The binder, a nanobody, covers a mostly helical face of the ribonuclease VapC from Actinomycetota, where nonpolar side chains lie among acidic ones. Every structure and outcome here comes from computer prediction, and none from the bench.

Target: MTVVVDTNVVLAALDPHDEEHARALAWYDLVDEDLVTTPLAVAEMDYLVARRSGRPGTQLLMTDLEAGALQVRWWATAMIETLAIARRWPELGLTDASLLALAPVVRTDRIATFDRRHFDAPRTADGDHFTLLP

Starting binder: EVQLLESGGGLVQPGGSLRLSCAASGRSISSLVLAWFRQAPGKERELVSEIRYEDNATYADSVKGRFTISRDNSKNTLYLQMNSLKPEDTAVYYCNAVKRFGYSESEYWGQGTLVTVSS

A model of the two together, with the target as the first chain:
């Protein structure tokens, strides 16, 4: 039903020179789930896309957000839950922690990321590993 | 692959109402840009209404105030409520969906449903 999307997958999809570009697009073509993320991840996407590709890149990101290709979620207790995860897992930044906080809210164990090391140790509410995509 | 199937067209008198439906399969519509187009005999296909993320809708000037676009994500269905119909609304109505992400964009069309408005 839903996949939580990390910044680096979006960067790969938006930058034809990224070494994961073709893999990100091929995955997106096959995905049948809603793609969700957090405002922290969007802020990071905006900053990094601007550095890589300038205004054409950030305009493309804004168009994708406006179209609903990425759906942004922030709920009443999101910051408190994000901070709790970041304190439990100190090697995570707040952005990655916010993605982990989002997963149970949207009832998914599926995370799209190319940075598997950050998401290997944390667990779902049921005690299972997250399913990392692509 | 997205497949779109329109229904709800028919013959109606001026001033009447119809509701068109577009059932989608193969993908959730919540992540798509959805639209209705129409094509009258001898004319080019024209955009009637579009609905985007958070149900942000736009309308052609000729239908504003009379037509309402909506969707029901739980039924994976797009709707067009057409009120105060006029003879100039006679056309084949097409459902349209766009799946986009970055440089990737795919466009899907239904087969169309005929709406005839006449006395």

Numbering runs sequentially along each chain, not by an antibody scheme. Each mutant is built on the baseline, the best design so far.

## Mutant 1

Q: Binder Arg27 in CDR1 hydrogen-bonds to the backbone of target Val31. Phe101 in CDR3 rests against target Val10, Ala13, Tyr28 and Leu70. Is R27K+F101Y predicted to harm or help the complex?

A: Harm it, and no reliable pose emerges. Tyrosine's hydroxyl may suit this greasy pocket poorly, though the lysine could also be responsible.

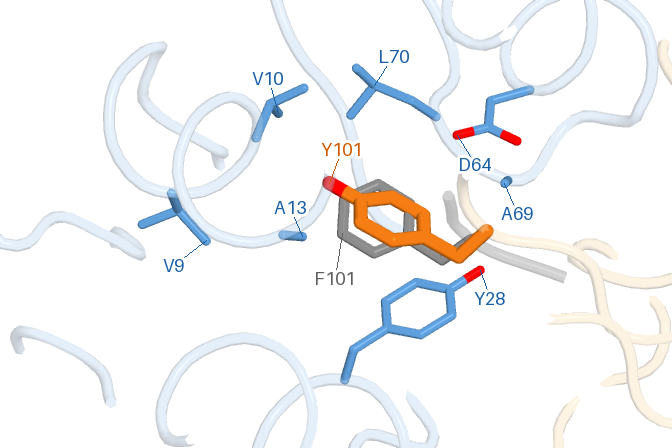
F101Y near target Val10, Ala13, Tyr28 and Leu70, with old side chains gray, new ones orange and target residues blue. Dashes in these pictures mark polar contacts in a single prediction; some don't hold up in repeat predictions, and the text doesn't count them.

## Mutant 2

Q: In CDR3, Arg100 forms a salt bridge with target Asp64, touches Thr63 and Ala67, and hydrogen-bonds through its backbone to Tyr28. Binder Gly102's backbone bonds to Asp64. Is R100G+G102A a predicted upgrade?

A: No, a large downgrade, with no dependable pose. Removing arginine's side chain plausibly costs both packing and charge pairing, but neither change is tested alone.

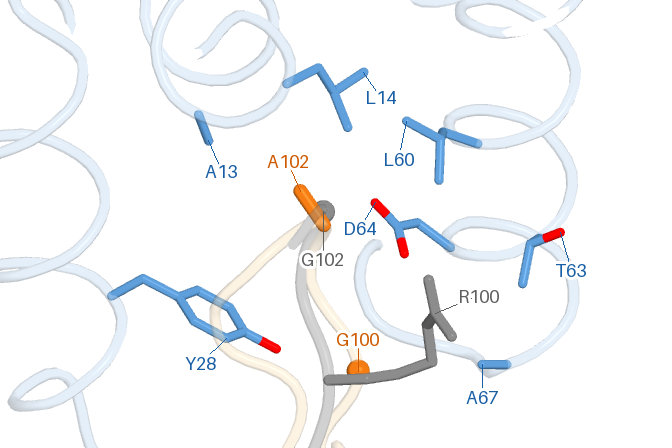
R100G+G102A beside target Thr63, Asp64 and Ala67.

## Mutant 3

Q: Binder Arg100 pairs with target Asp64, while Tyr103 lies against target Leu14, Pro16 and Leu60. Is binding predicted to improve with R100P+Y103F?

A: No, it is far worse, and the binder cannot be placed with confidence. Proline lacks both the charge and the backbone NH, which may matter more than tyrosine's lost hydroxyl.

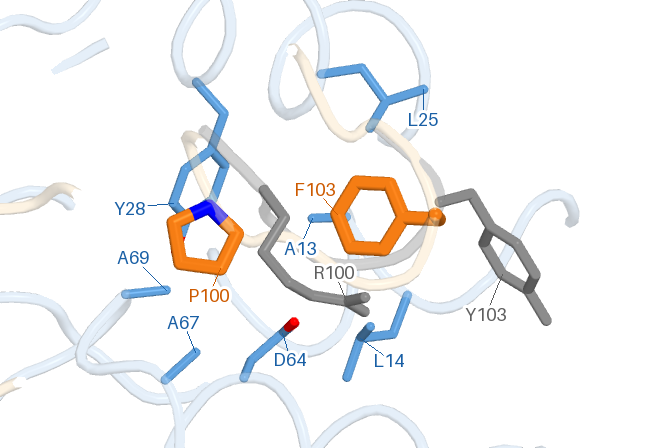
R100P+Y103F near target Leu14, Tyr28 and Asp64.

## Mutant 4

Q: Consider G102Y+Y103F, replacing the glycine bonded to target Asp64 and the ring against Leu14. Does it raise, lower or preserve predicted binding?

A: Lowers it sharply, leaving no trustworthy pose. A bulky ring at binder position 102 probably crowds the target.

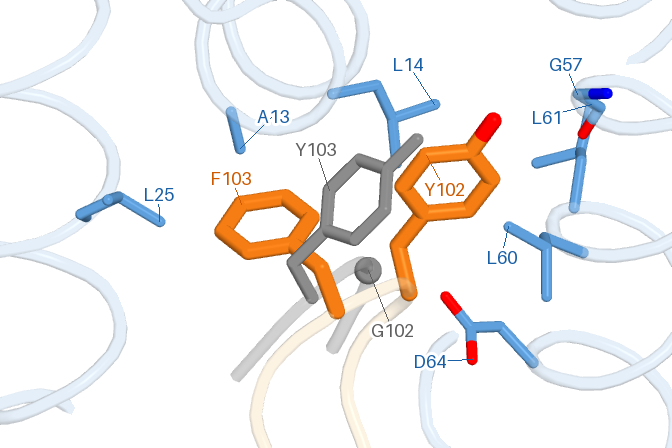
G102Y+Y103F among target Leu14, Leu60 and Asp64.

## Mutant 5

Q: Binder Phe101 fills the pocket by target Val10, and Gly102 adjoins Asp64. Is F101I+G102K harmful or helpful in the prediction?

A: Very harmful, with the pose unresolved. Isoleucine may fill the pocket less well than a flat ring, and lysine may be too long for its spot.

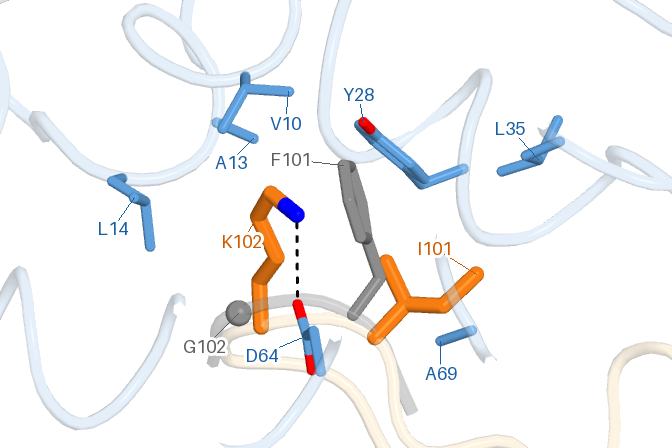
F101I+G102K near target Val10, Tyr28 and Asp64.

## Mutant 6

Q: Would G102H+Y103E, altering the residues that meet target Asp64 and the Leu14, Pro16 and Leu60 patch, be a computed upgrade?

A: No, a steep downgrade, without a convincing pose. Histidine's bulk or glutamate's charge on a nonpolar patch could each explain it.

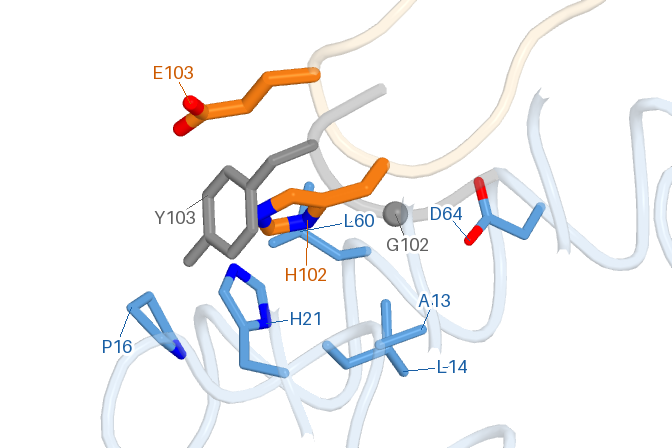
G102H+Y103E near target Leu14, Pro16, Leu60 and Asp64.

## Mutant 7

Q: Ser30 in CDR1 hydrogen-bonds to target Asp34 and, through its backbone, Gln71. Arg52 in CDR2 only grazes target Glu66. Is better binding expected with S30Y+R52K?

A: No, about the same, so the baseline stays. Tyr30 trades those bonds for packing on Gln71, Lys52 makes a salt bridge with Glu66, and binder Phe101 gains contact with target Asp64. Gains and losses may cancel.

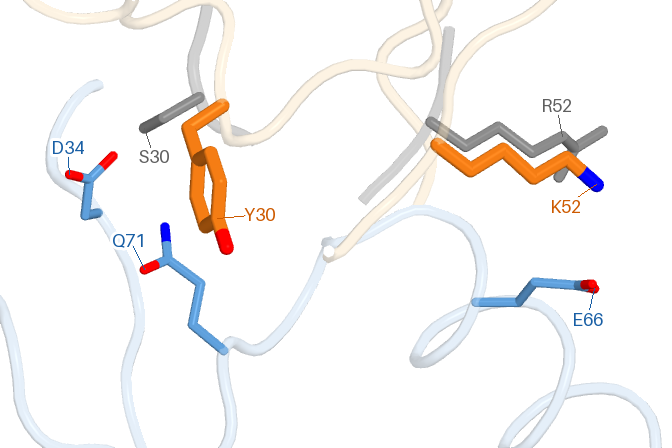
S30Y+R52K with target Asp34, Glu66 and Gln71.

## Mutant 8

Q: Consider G26D+G102A. Gly26 in CDR1 skims target Asp32, and Gly102 offers Asp64 its backbone. Does predicted binding rise, fall or hold?

A: It rises, and this becomes the baseline. Ala102 keeps the bond and nestles against target Ala13 and Leu14, while Asp26 still makes little contact. Binder Phe101 adds target Asp64 and Ala69, Tyr103 adds His21, and Arg100 leaves Thr63. The methyl probably fills a small gap, although it is not tested alone. That points to R100G as mutant 2's likely problem.

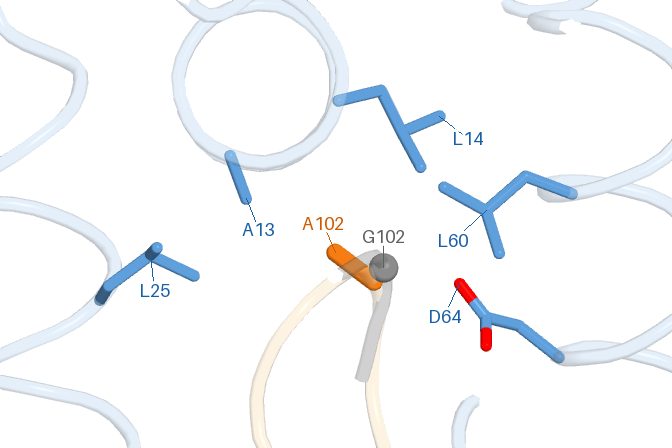
G102A beside target Ala13, Leu14 and Asp64.

## Mutant 9

Q: In CDR1, Asp26 brushes target Asp32, and Ser31 hydrogen-bonds to target Asp34. Is D26Y+S31E predicted to be harmful or helpful?

A: Severely harmful, and no credible pose remains. Glutamate may be repelled by Asp34, though the tyrosine's share is unknown.

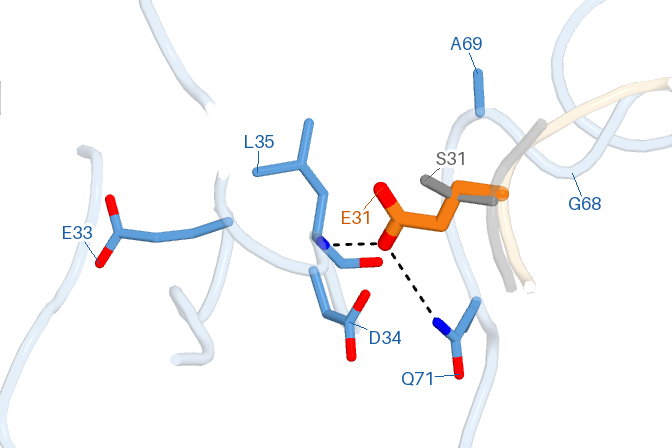
S31E near target Glu33, Asp34 and Gln71.

## Mutant 10

Q: Val33 in CDR1 touches target Ala67. Ser104 in CDR3 lies against target Tyr28 and hydrogen-bonds to Asp29. Is V33A+S104N a modelled upgrade?

A: No, a downgrade. Ala33 still meets Ala67, and Asn104 keeps the bond but packs on target Leu25 instead of Tyr28. Binder Phe101 loses target Ala69, while other contacts appear, so the cause is unclear.

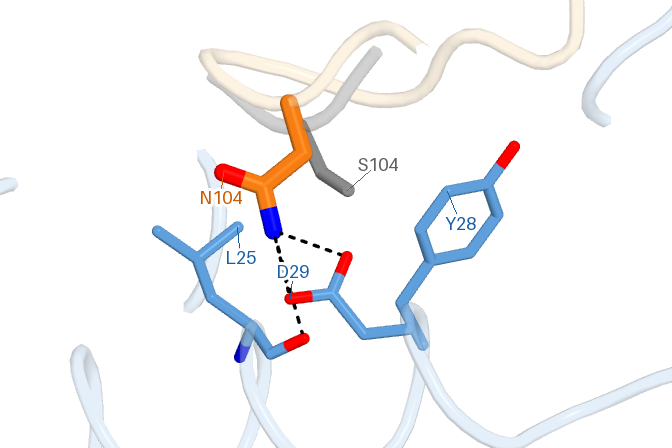
S104N with target Leu25, Tyr28 and Asp29.

## Mutant 11

Q: Binder Arg100 pairs with target Asp64, and Ala102 sits against Ala13 and Leu14. Should R100N+A102L bind better, according to the prediction?

A: No, far worse, with no reliable placement. Leucine probably overfills the gap, and asparagine lacks arginine's reach and charge.

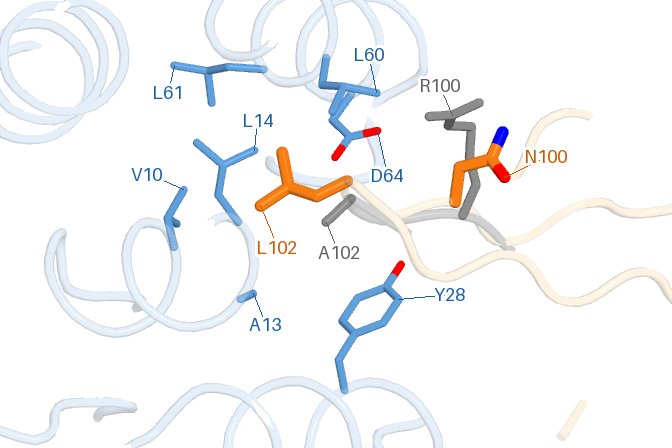
R100N+A102L near target Ala13, Leu14 and Asp64.

## Mutant 12

Q: Consider S31G+K99R. Binder Ser31 bonds to target Asp34. Lys99 in CDR3 packs on target Tyr28 and bonds to the backbones of Tyr28, Asp29 and Val31. Is computed binding raised, lowered or preserved?

A: Raised, giving a new baseline. Arg99 keeps those contacts except the Asp29 bond, and Gly31 only skirts target Ala67, Gly68, Ala69 and Gln71. Binder Arg100 regains target Thr63 but loses its backbone bond to Tyr28. These contacts do not readily explain the gain.

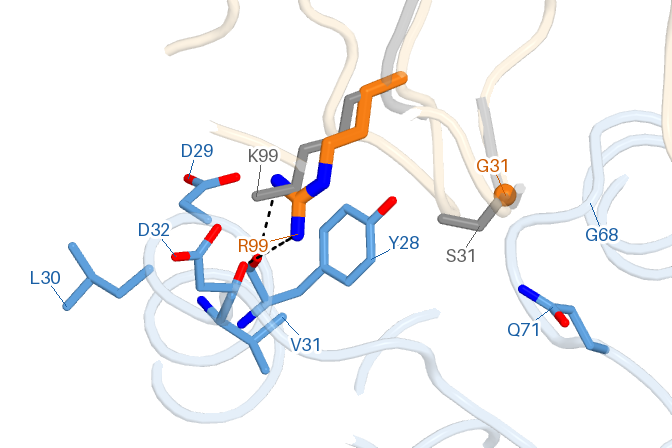
S31G+K99R near target Tyr28, Val31 and Gln71.

## Mutant 13

Q: Binder Gly31 makes only glancing contact. Tyr53 in CDR2 packs on target Gly68 and Gln71 and bonds to Val72's backbone. Is G31Q+Y53I expected to harm or help?

A: Help, and both changes carry forward. Gln31 packs on target Asp34 and Gln71 and hydrogen-bonds to the backbones of Leu35, Gly68 and Ala69. Binder Ile53 and Arg52 now lean on target Glu66. A neutral amide can donate bonds where glutamate cannot, which may explain the gain, though Ile53 could contribute.

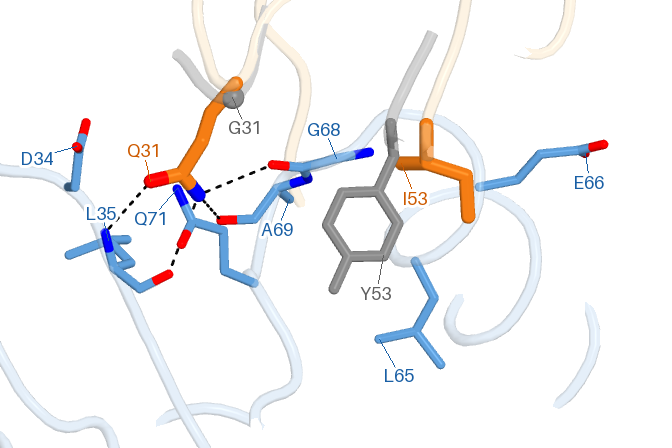
G31Q+Y53I among target Asp34, Leu35, Glu66, Gly68 and Ala69.

## Mutant 14

Q: In CDR2, Arg52 packs and forms a salt bridge with target Glu66, while Asn56 has no lasting contact. Is R52M+N56Y a predicted upgrade?

A: No, a downgrade. Met52 shifts to target Ala67, as does Ile53, and Tyr56 finds no steady partner. Binder Ser30 loses its bond to target Asp34, and Gln31 those to Leu35 and Gly68. Losing the charge pair may let the binder slip.

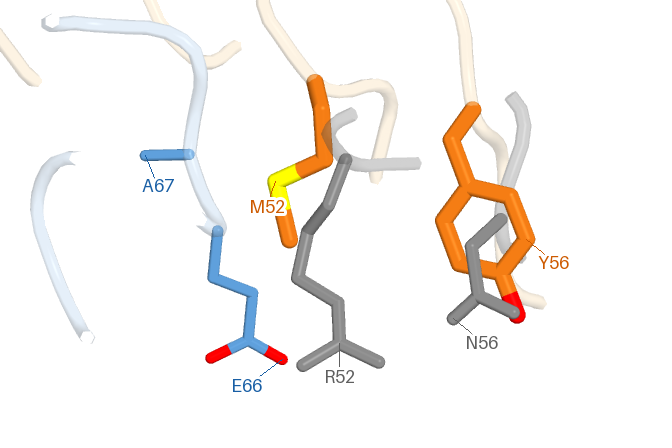
R52M+N56Y with target Glu66 and Ala67.

## Mutant 15

Q: In CDR1, Ser30 bonds to target Asp34, and Leu32 grazes Ala67. Does S30K+L32F bind better in the prediction?

A: No, worse, so the baseline stands. Lys30 merely brushes target Met1, Asp32 and Asp34, and Phe32 makes no steady contact. Binder Gln31 swaps its bonds to target Leu35 and Gly68 for Glu33 and Asp34, suggesting that the larger side chains displace the loop.

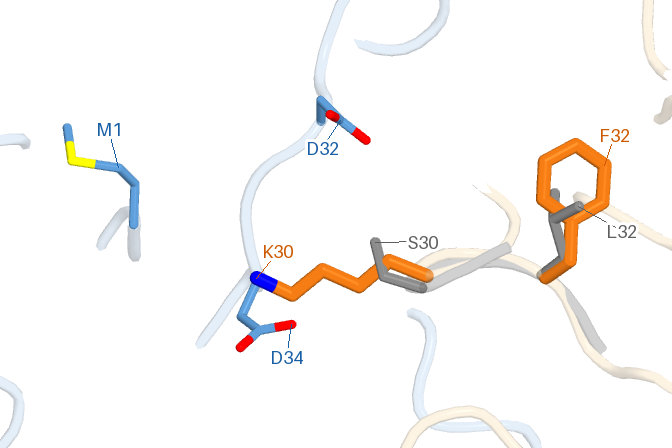
S30K+L32F near target Met1, Asp32 and Asp34, with the old binder overlaid on the new pose.

## What this target wants

The best design is mutant 13, carrying G26D+S31Q+Y53I+K99R+G102A relative to the start. Its predicted binding is far better, with moderate confidence in the interface.

Final binder: EVQLLESGGGLVQPGGSLRLSCAASDRSISQLVLAWFRQAPGKERELVSEIRIEDNATYADSVKGRFTISRDNSKNTLYLQMNSLKPEDTAVYYCNAVRRFAYSESEYWGQGTLVTVSS

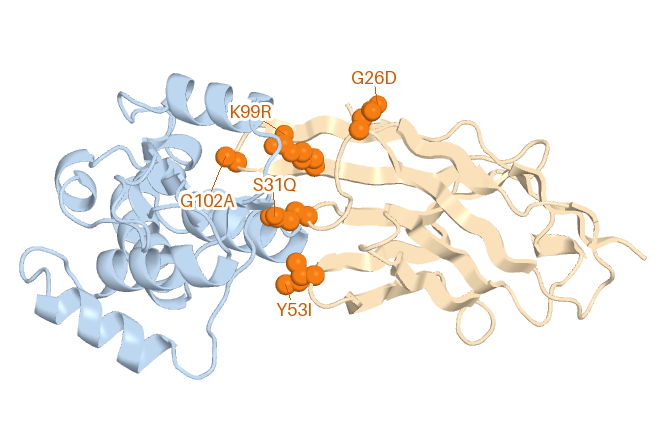
The final complex, with the target pale blue, the binder pale orange and side chains that differ from the start as orange spheres.

The predictions favor a snug CDR3: Phe101 in the pocket of target Val10, Ala13 and Tyr28, a small Ala102 against Ala13 and Leu14, and Tyr103 across Leu14, Pro16, His21 and Leu60. Long, basic binder residues precede them, with Arg99 on target Tyr28 and Arg100 on Thr63 and Ala67, although the Asp64 salt bridge is absent from the final contacts. Binder Ser104 bonds to target Asp29.

Outside CDR3, they favor neutral hydrogen-bonding side chains near target Asp34, namely Ser30 and the longer Gln31, and a positive charge at binder position 52 facing target Glu66.

Since changes come in pairs, individual blame is uncertain, but the predictions discourage anything larger than alanine at binder position 102, an acid at 31, and replacing Arg100, Phe101 or Tyr103.